User: A phenylalanine in a loop of my target, a response regulator receiver protein from Pseudomonadota, lies amid the largely helical site where an antibody Fv is modelled to sit. What makes a design better there?

The target sequence is: MMSKQVLYVEDNEDNVYMLSRRLKRKGWEVDVAFTGEDGVKMASDKAYDLILMDLSLPGIDGWQATQILRDKGVATPIIALSAHAMQEHIDQAISAGANDFDSKPVDFTRLLEKMSKLGE

The starting Fv is: VH: EVQLVQSGAEVKKPGASVKVSCKASGYIFDFYSIHWVRQAPGQGLEWIGGINLTVNEIYYRRKFQGRVTMTADTSTSTVYMELSSLRSEDTAVYYCARARRPSQSLAAALGYWGQGTLVTVSS VL: DVQVTQSPSSLSASVGDRVTITCRSSQSLLDEFGFNKLSWYLHKPGKAPQLLIYDASKRESGVPDRFSGSGSGTDFTLTISSLQPEDFATYYCLQYYELPLTFGQGTKVEIK

Computed backbone of the complex, before any changes:
């Protein structure tokens, strides 16, 4: 693969601006969805290598968006992102269909390593 | 605070063109769509079209197709609407409006509005 | 295209009255996630339109609670529970379920 495509689902404009720029500098093509609804539509309509799914989204939340994608048969790897890194929140994200979990604020090096591993 | 400041009133002759500007501030410009809506004297609100900078999508209502052009200048956070081949029925107040929230779709509620620009077309 | 039709075209009312305006869509505005894609606006001559209600029933920030929206699918209602002097204006519904966005014809609320 010449370049990797990620869908970043996040409602916070500053988080979108900052993380998208950092990922692009590392060679990722980044599409953004600002709601869980848009994330579901975009991930259903286009094949991404990876999805970064913020769990705290307006409208449908990231757990719901993840579950809907899996119900639709979308197998794209999902890393759930949350400020709440308690084991219960991790377990809930994996139960909804996420492949991995990472905490906010984002540790870019750790996140990038997880993205590289899952995007293989 | 989100602000949309439009260019001033214009008087044009039939057959001319008009270009109305809408300068945005108070938010991340590229993340929101901008829409244009007009109201002719004695008429209701009429959606003309919109531009979504997040996905580089532009859509014009069919009755304006071929006469309207919407562009954006990211460096100045300004959107433009140009209407050509003007007729007297194009006399209206033209509003720019920003989508309420960021989205990949132009299908949005219109949360913030410019002050309006009166365009008068008379011989 | 989705068409939306408002009724009445105009009404006369007094301060303190309860006012009801309806908007009917040619097709359902309920999306696959359960949101009704209809908004309501207030418009006074010489002023910009103001968003009152989005997603059929959600009040925009700063809008007084005397304004409420209800309905689902094709039939929607804007209610002003106790009309105030500043509420004499023209009201519009807007569907944003699909492009092109389409406004209703407007309802003028006039002082009796």
């Amino acid at each position: 693969m010449m370049s990797k495509q990620v869908l970043y689902v996040e409602d916070n404009e500053d988080n979108v601006y900052m993380l998208s720029r950092r990922l692009k500098r590392k060679g990722w093509e980044v599409d953004v969805a600002f709601t869980g609804e848009d994330g579901v539509k975009m991930a259903s309509d286009k094949a991404y290598d990876l999805i970064l799914m913020d769990l705290s989204l307006p409208g449908i939340d990231g757990w719901q968006a993840t579950q809907i994608l899996r119900d639709k048969g979308v197998a794209t790897p999902i890393i759930a992102l949350s400020a709440h890194a308690m084991q219960e929140h991790i377990d809930q994200a994996i139960s909804a269909g996420a492949n991995d979990f990472d905490s906010k604020p984002v540790d870019f090096t750790r996140l990038l390593e997880k993205m590289s591993k899952l995007g293989e | 605070e989100v602000q949309l400041v439009q260019s001033g009133a214009e008087v044009k002759k039939p057959g001319a063109s008009v270009k109305v500007s809408c300068k945005a501030s108070g938010y991340i410009f590229d993340f929101y769509s901008i829409h244009w809506v007009r109201q002719a004297p004695g008429q209701g609100l009429e959606w003309i079209g919109g531009i979504n900078l997040t996905v580089n999508e532009i859509y014009y209502r069919r009755k304006f197709q071929g006469r309207v052009t919407m562009t954006a200048d990211t460096s100045t956070s300004t959107v433009y609407m140009e209407l050509s081949s003007l007729r007297s029925e194009d006399t209206a107040v033209y509003y720019c409006a920003r989508a309420r929230r960021p989205s990949q779709s132009l299908a949005a509620a219109l949360g913030y509005w410019g002050q309006g620009t009166l365009v008068t077309v008379s011989s | 295209d989705v068409q939306v039709t408002q009724s009445p075209s105009s009404l006369s009312a007094s301060v303190g009255d309860r006012v009801t305006i309806t908007c009917r869509s040619s097709q359902s505005l309920l999306d696959e996630f359960g949101f009704n894609k209809l908004s309501w606006y207030l418009h006074k001559p010489g002023k910009a339109p103001q968003l009152l209600i989005y997603d059929a029933s959600k009040r925009e920030s700063g809008v007084p609670d005397r304004f409420s929206g209800s309905g689902s699918g094709t039939d929607f209602t804007l209610t002003i529970s106790s009309l105030q002097p500043e509420d004499f204006a023209t009201y519009y519904c807007l569907q944003y379920y699909e492009l092109p966005l389409t406004f209703g014809q407007g309802t003028k609320v006039e002082i009796k």

Reply: Comparing each mutant with the working design, the best so far, shows what the site prefers. Nothing here is measured; all structures and outcomes are predicted. Numbering is sequential along each chain, and VH or VL marks the binder's residues.

User: VH I28, in CDR-H1, rests against target E13. Does I to L at position 28 enhance predicted affinity over the start?

Reply: No, it diminishes it. The mutant has no reliable pose, so contacts cannot explain the loss. The two side chains are equally large and similarly hydrophobic, which suggests that shape matters.

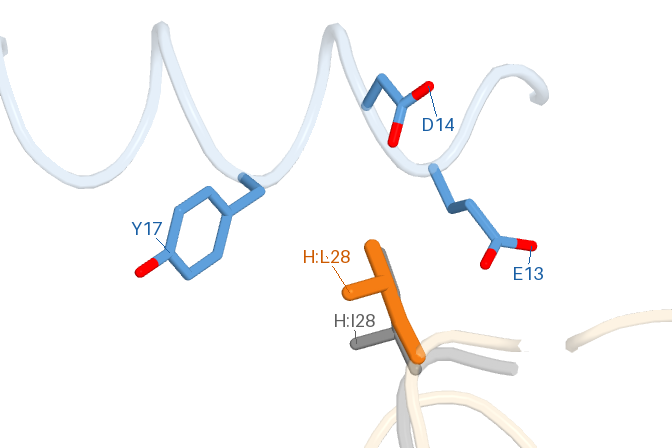
VH I to L at position 28 is shown with target E13, D14 and Y17, with the old side chain gray, the new one orange and target residues blue. In every panel, a dashed line is a polar contact in that particular model; the discussion ignores those that don't recur across predictions.

User: VL F33, in CDR-L1, lies against target E37, V40, K41, I60 and I68. Would F to Y at position 33 make a stronger or a weaker candidate?

Reply: Weaker, by prediction, and its placement is uncertain. Tyrosine keeps the ring, but its hydroxyl may have little to gain on this largely nonpolar patch.

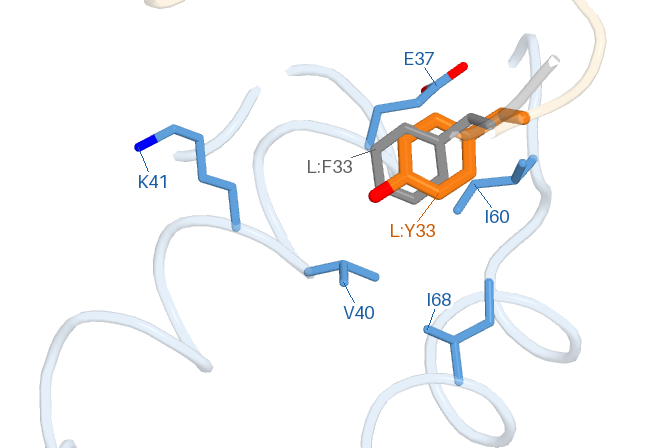
VL F to Y at position 33 is shown with target E37, V40, K41, I60 and I68.

User: Against the same patch, would VL F to L at position 33 be expected to raise or lower binding?

Reply: Lower it, most likely, and by a lot. No dependable pose emerges. Leucine is hydrophobic but smaller, and probably cannot cover the surface that a flat ring does.

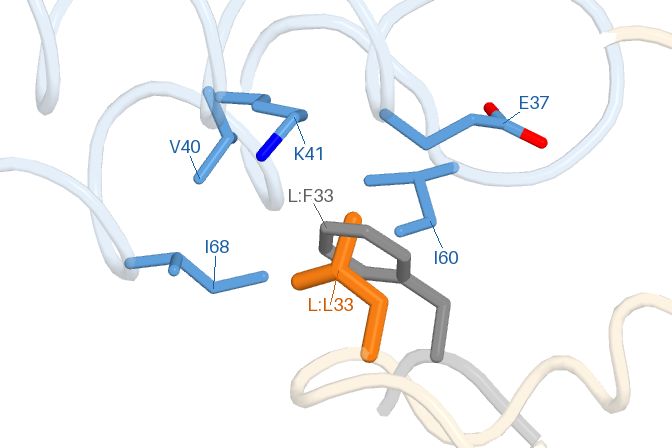
VL F to L at position 33 appears beside target E37, V40, K41, I60 and I68.

User: That phenylalanine's neighbors include the acidic target E37. Evaluate the effect of VL F to K at position 33.

Reply: Predicted affinity decreases sharply, with no trustworthy geometry to inspect. Any attraction to target E37 is plausibly outweighed by losing the ring and bringing a charge near target V40, I60 and I68.

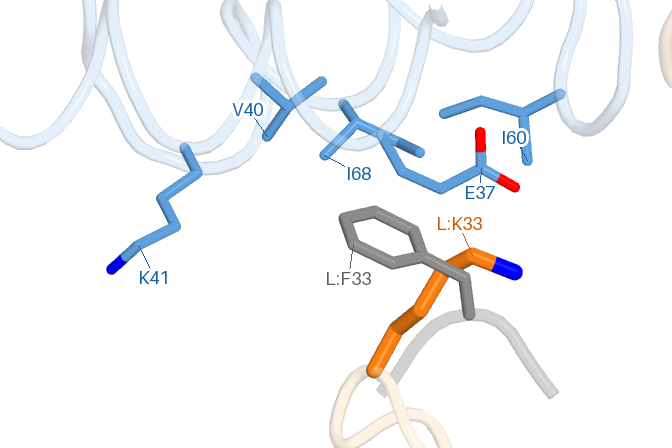
VL F to K at position 33 is drawn with target E37, V40, K41, I60 and I68.

User: VL E32 only grazes target K41 and K72. Is the Fv a worse binder after E to S at position 32?

Reply: Yes, it is predicted to bind worse, and its pose is unresolved. Opposite charges attract without close packing, so the glutamate may offer those lysines something that neutral serine cannot.

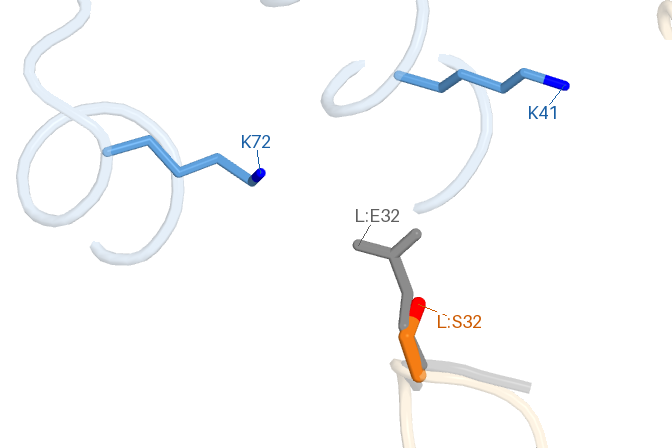
VL E to S at position 32 is shown with target K41 and K72.

User: VH F31, in CDR-H1, touches target E13, V16 and the loop phenylalanine, F34. Is F to I at position 31 likely to be harmful?

Reply: Yes, the prediction is that it harms binding. The new contacts are uncertain, but a shorter, branched side chain may fail to span the target's helix and loop as the ring does.

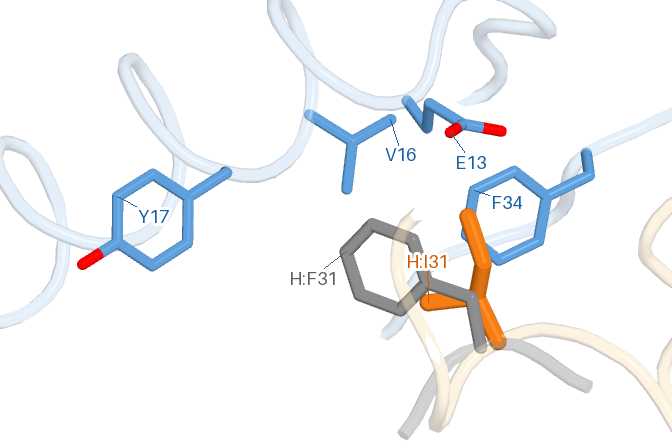
VH F to I at position 31 appears with target E13, V16, Y17 and F34.

User: Back at VL F33, on the patch around target V40, I60 and I68, does F to H at position 33 enhance affinity?

Reply: No, computed affinity is greatly diminished, and the mutant cannot be placed with confidence. Histidine is aromatic but smaller and more polar, so flatness alone appears insufficient.

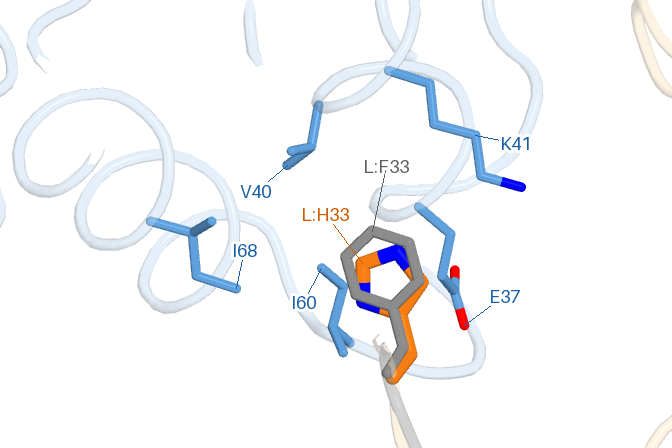
VL F to H at position 33 is laid onto the earlier design's pose, with target E37, V40, K41, I60 and I68.

User: VH Y32, in CDR-H1, leans on target E13 and hydrogen bonds to it. Would Y to H at position 32 make a stronger or a weaker candidate?

Reply: Stronger, the prediction suggests, and it becomes the working design. Histidine keeps both interactions, and the backbone of VH I28 gains a hydrogen bond to target E13. The smaller ring may let the loop settle more closely around that glutamate.

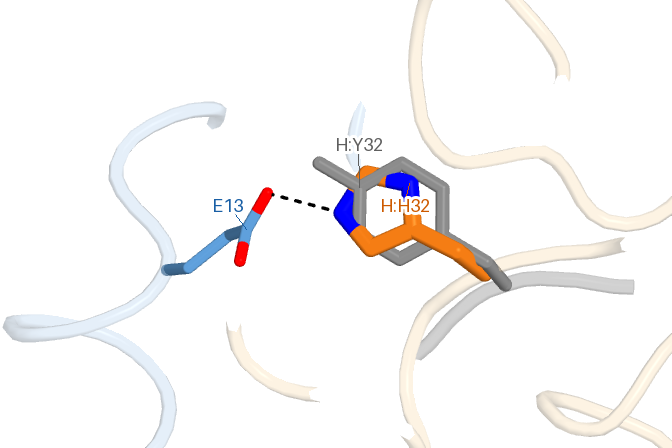
VH Y to H at position 32 is shown with target E13.

User: With that carried forward, would VL F to M at position 33, replacing the ring against target E37, V40, K41, I60 and I68, raise or lower binding?

Reply: It is expected to lower it substantially. No reliable pose is available, but flexible methionine is probably a poor substitute for a broad, rigid face.

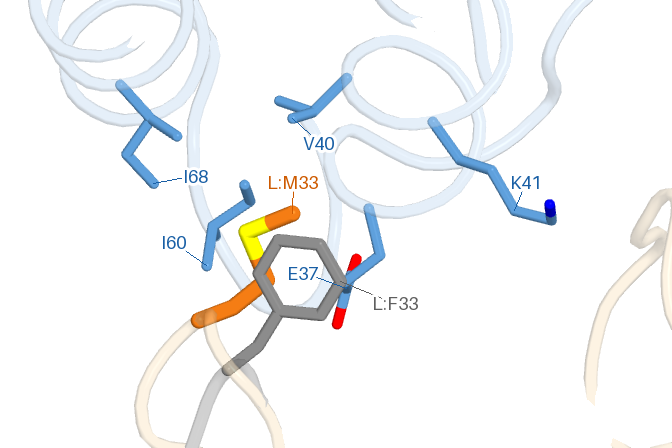
VL F to M at position 33 is drawn with target E37, V40, K41, I60 and I68.

User: VH P102, in CDR-H3, sits against target F34. Evaluate the effect of P to F at position 102.

Reply: Computed affinity decreases steeply, and the arrangement of the complex is unclear. Proline restrains a loop and fits compactly against aromatic rings, so phenylalanine may both loosen CDR-H3 and crowd the target.

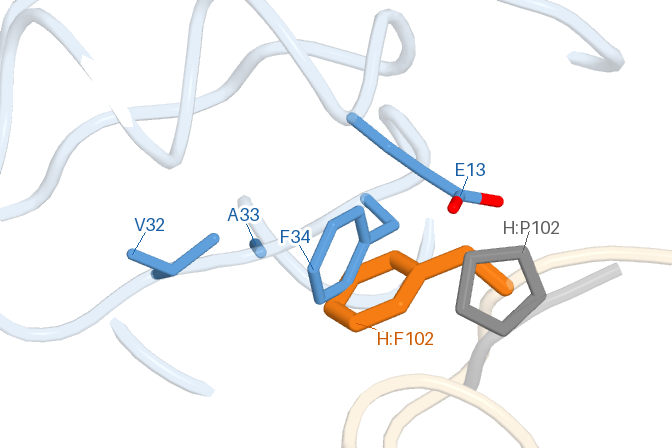
VH P to F at position 102 is laid onto the earlier design's pose, with target E13, V32, A33 and F34.

User: VH Q104, also in CDR-H3, touches target D38 and M42. Its side chain hydrogen bonds to the backbone of target V32, and its own backbone to target D38. Is binding worse after Q to I at position 104?

Reply: No, it is predicted to be better, and the substitution joins the working design. The bond to target V32 goes, while the backbone bond and the packing remain. A compact hydrophobic side chain probably suits target M42 and costs less to remove from water than an amide.

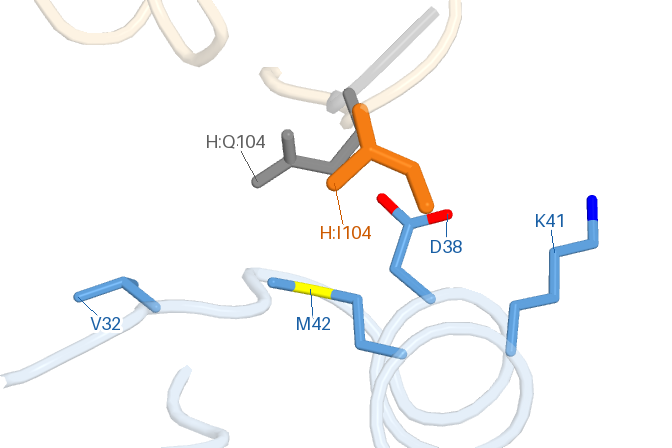
VH Q to I at position 104 appears with target V32, D38, K41 and M42.

User: VL E32 still just brushes target K41 and K72. Is E to W at position 32 likely to be harmful?

Reply: Yes, likely harmful to predicted binding. Tryptophan reaches target I68, but VL F33 loses its contact with target K41. The bulk may disturb that neighboring ring, and, as with serine, the negative charge is gone.

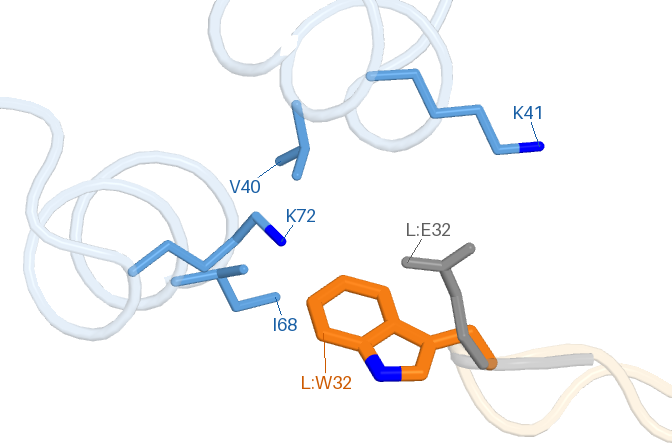
VL E to W at position 32 is shown with target V40, K41, I68 and K72.

User: VH I104 lies against target D38 and M42, with a backbone hydrogen bond to the aspartate. Does I to Y at position 104 enhance affinity over the working design?

Reply: No, modelled affinity is much diminished. Those contacts persist, so they do not explain the drop, but the pose shifts. Perhaps the large ring fits only by displacing the Fv.

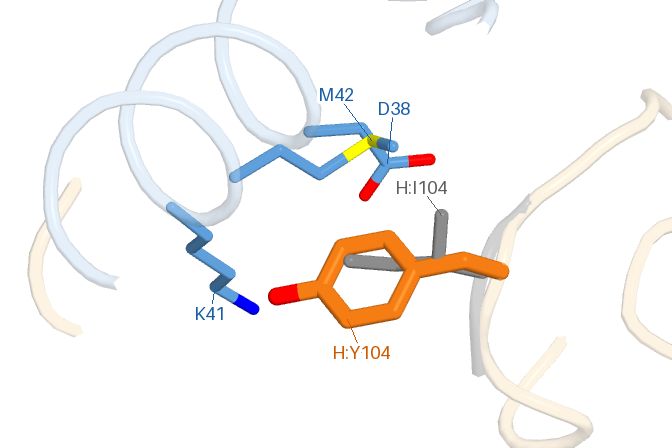
VH I to Y at position 104 is drawn with target D38, K41 and M42.

User: Starting from the same isoleucine on target D38 and M42, would VH I to K at position 104 make a stronger or a weaker candidate?

Reply: Far weaker, according to the prediction. Lysine keeps the backbone bond and touches target M42, but no longer packs against target D38, and the pose moves. A long, charged side chain seems to fit poorly despite the nearby acid.

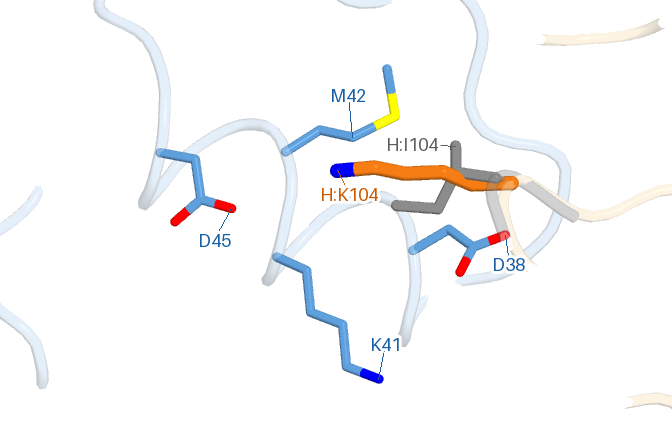
VH I to K at position 104 appears with target D38, K41, M42 and D45.

User: The side chain of VH I28 still rests on target E13. Would I to Y at position 28 be expected to raise or lower binding?

Reply: Raise it, most likely, so this mutant becomes the working design. Tyrosine keeps the contact with target E13, extends to D14 and Y17 on that helix, and hydrogen bonds to D14. Its reach and polar tip, both absent from leucine, plausibly account for the gain.

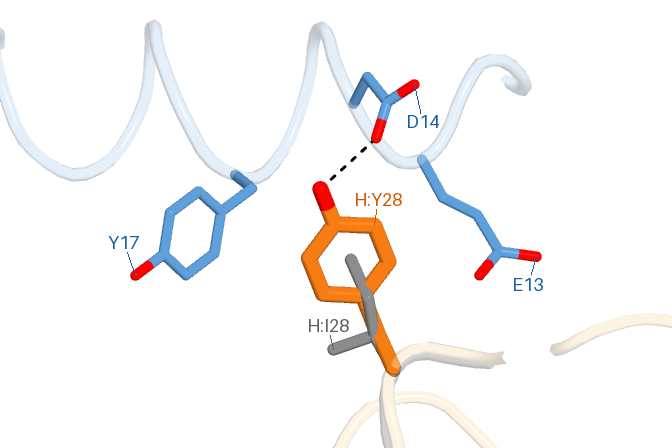
VH I to Y at position 28 is shown with target E13, D14 and Y17.

User: In this working design, VL F33 still meets target E37, V40, K41, I60 and I68. Evaluate F to Y at position 33 here.

Reply: There is no discernible effect on predicted affinity, and phenylalanine stays. Tyrosine touches target E37, I60 and I68 but not V40 or K41, and VL F35 loses its contact with target E37. The VH substitutions may cushion a change that hurts the starting design.

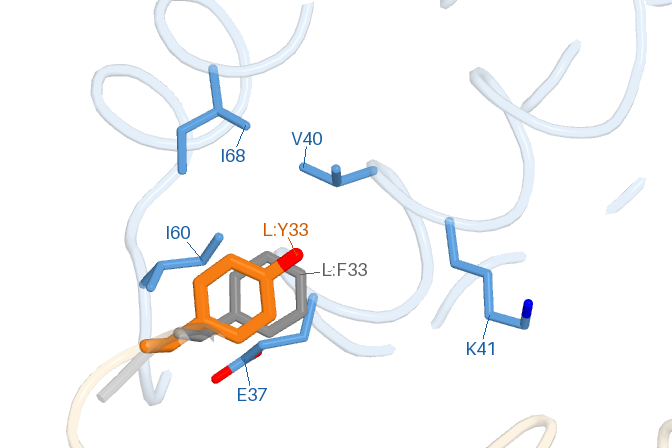
VL F to Y at position 33 appears with target E37, V40, K41, I60 and I68.

User: With that ring on the same patch, is the working design a worse binder after VL F to M at position 33?

Reply: Yes, it is modelled to bind worse, though the penalty is smaller than before. Methionine reaches target E37, V40 and I60 but misses K41 and I68, which supports the idea that the ring's breadth matters.

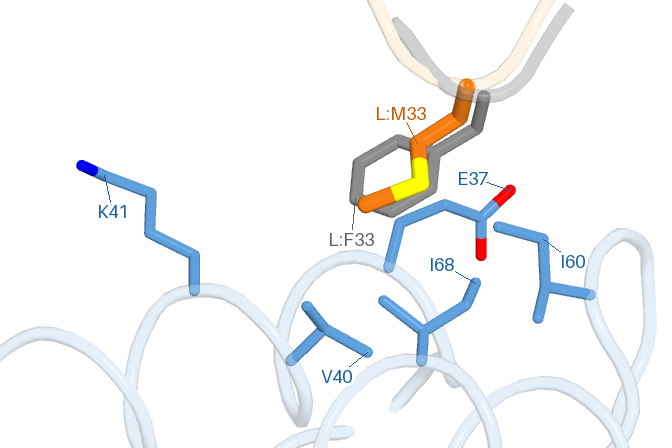
VL F to M at position 33 is shown beside target E37, V40, K41, I60 and I68.

User: Which design comes out best overall?

Reply: The one with three VH substitutions: I to Y at position 28, Y to H at position 32 and Q to I at position 104. It ranks far above the start, and its interface is predicted with confidence.

Its sequence is: VH: EVQLVQSGAEVKKPGASVKVSCKASGYYFDFHSIHWVRQAPGQGLEWIGGINLTVNEIYYRRKFQGRVTMTADTSTSTVYMELSSLRSEDTAVYYCARARRPSISLAAALGYWGQGTLVTVSS VL: DVQVTQSPSSLSASVGDRVTITCRSSQSLLDEFGFNKLSWYLHKPGKAPQLLIYDASKRESGVPDRFSGSGSGTDFTLTISSLQPEDFATYYCLQYYELPLTFGQGTKVEIK

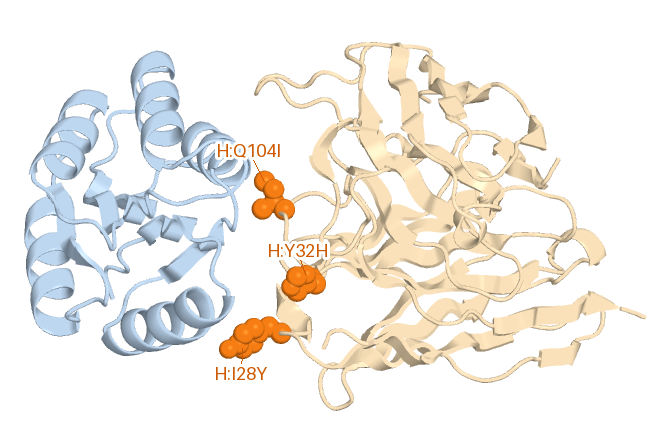
The whole final complex shows the target in pale blue and the binder in pale orange, with side chains that differ from the start as orange spheres.

User: So what does this target want from a binder?

Reply: Along the target helix from E13 to Y17, the predictions favor rings in CDR-H1: VH Y28 bonding to target D14, the compact VH H32 bonding to target E13, and VH F31 bridging to target F34.

In CDR-H3 they favor modest size, with VH P102 against target F34 and the hydrophobic VH I104 against target D38, K41 and M42. VH R101 touches target T35 and VH S103 bonds to target D38, though neither is varied here.

In CDR-L1 they favor the broad, nonpolar VL F33 over target V40, I60 and I68, flanked by the acidic VL E32 near the target's lysines and the untested VL F35 on target E37, G59 and I60.

They argue against smaller, flexible or charged replacements for VL F33, where even tyrosine at best breaks even. They also disfavor giving up VL E32, leucine at VH position 28, isoleucine at VH position 31, a bulky ring at VH position 102 or 104, and lysine at VH position 104, even with an aspartate close by.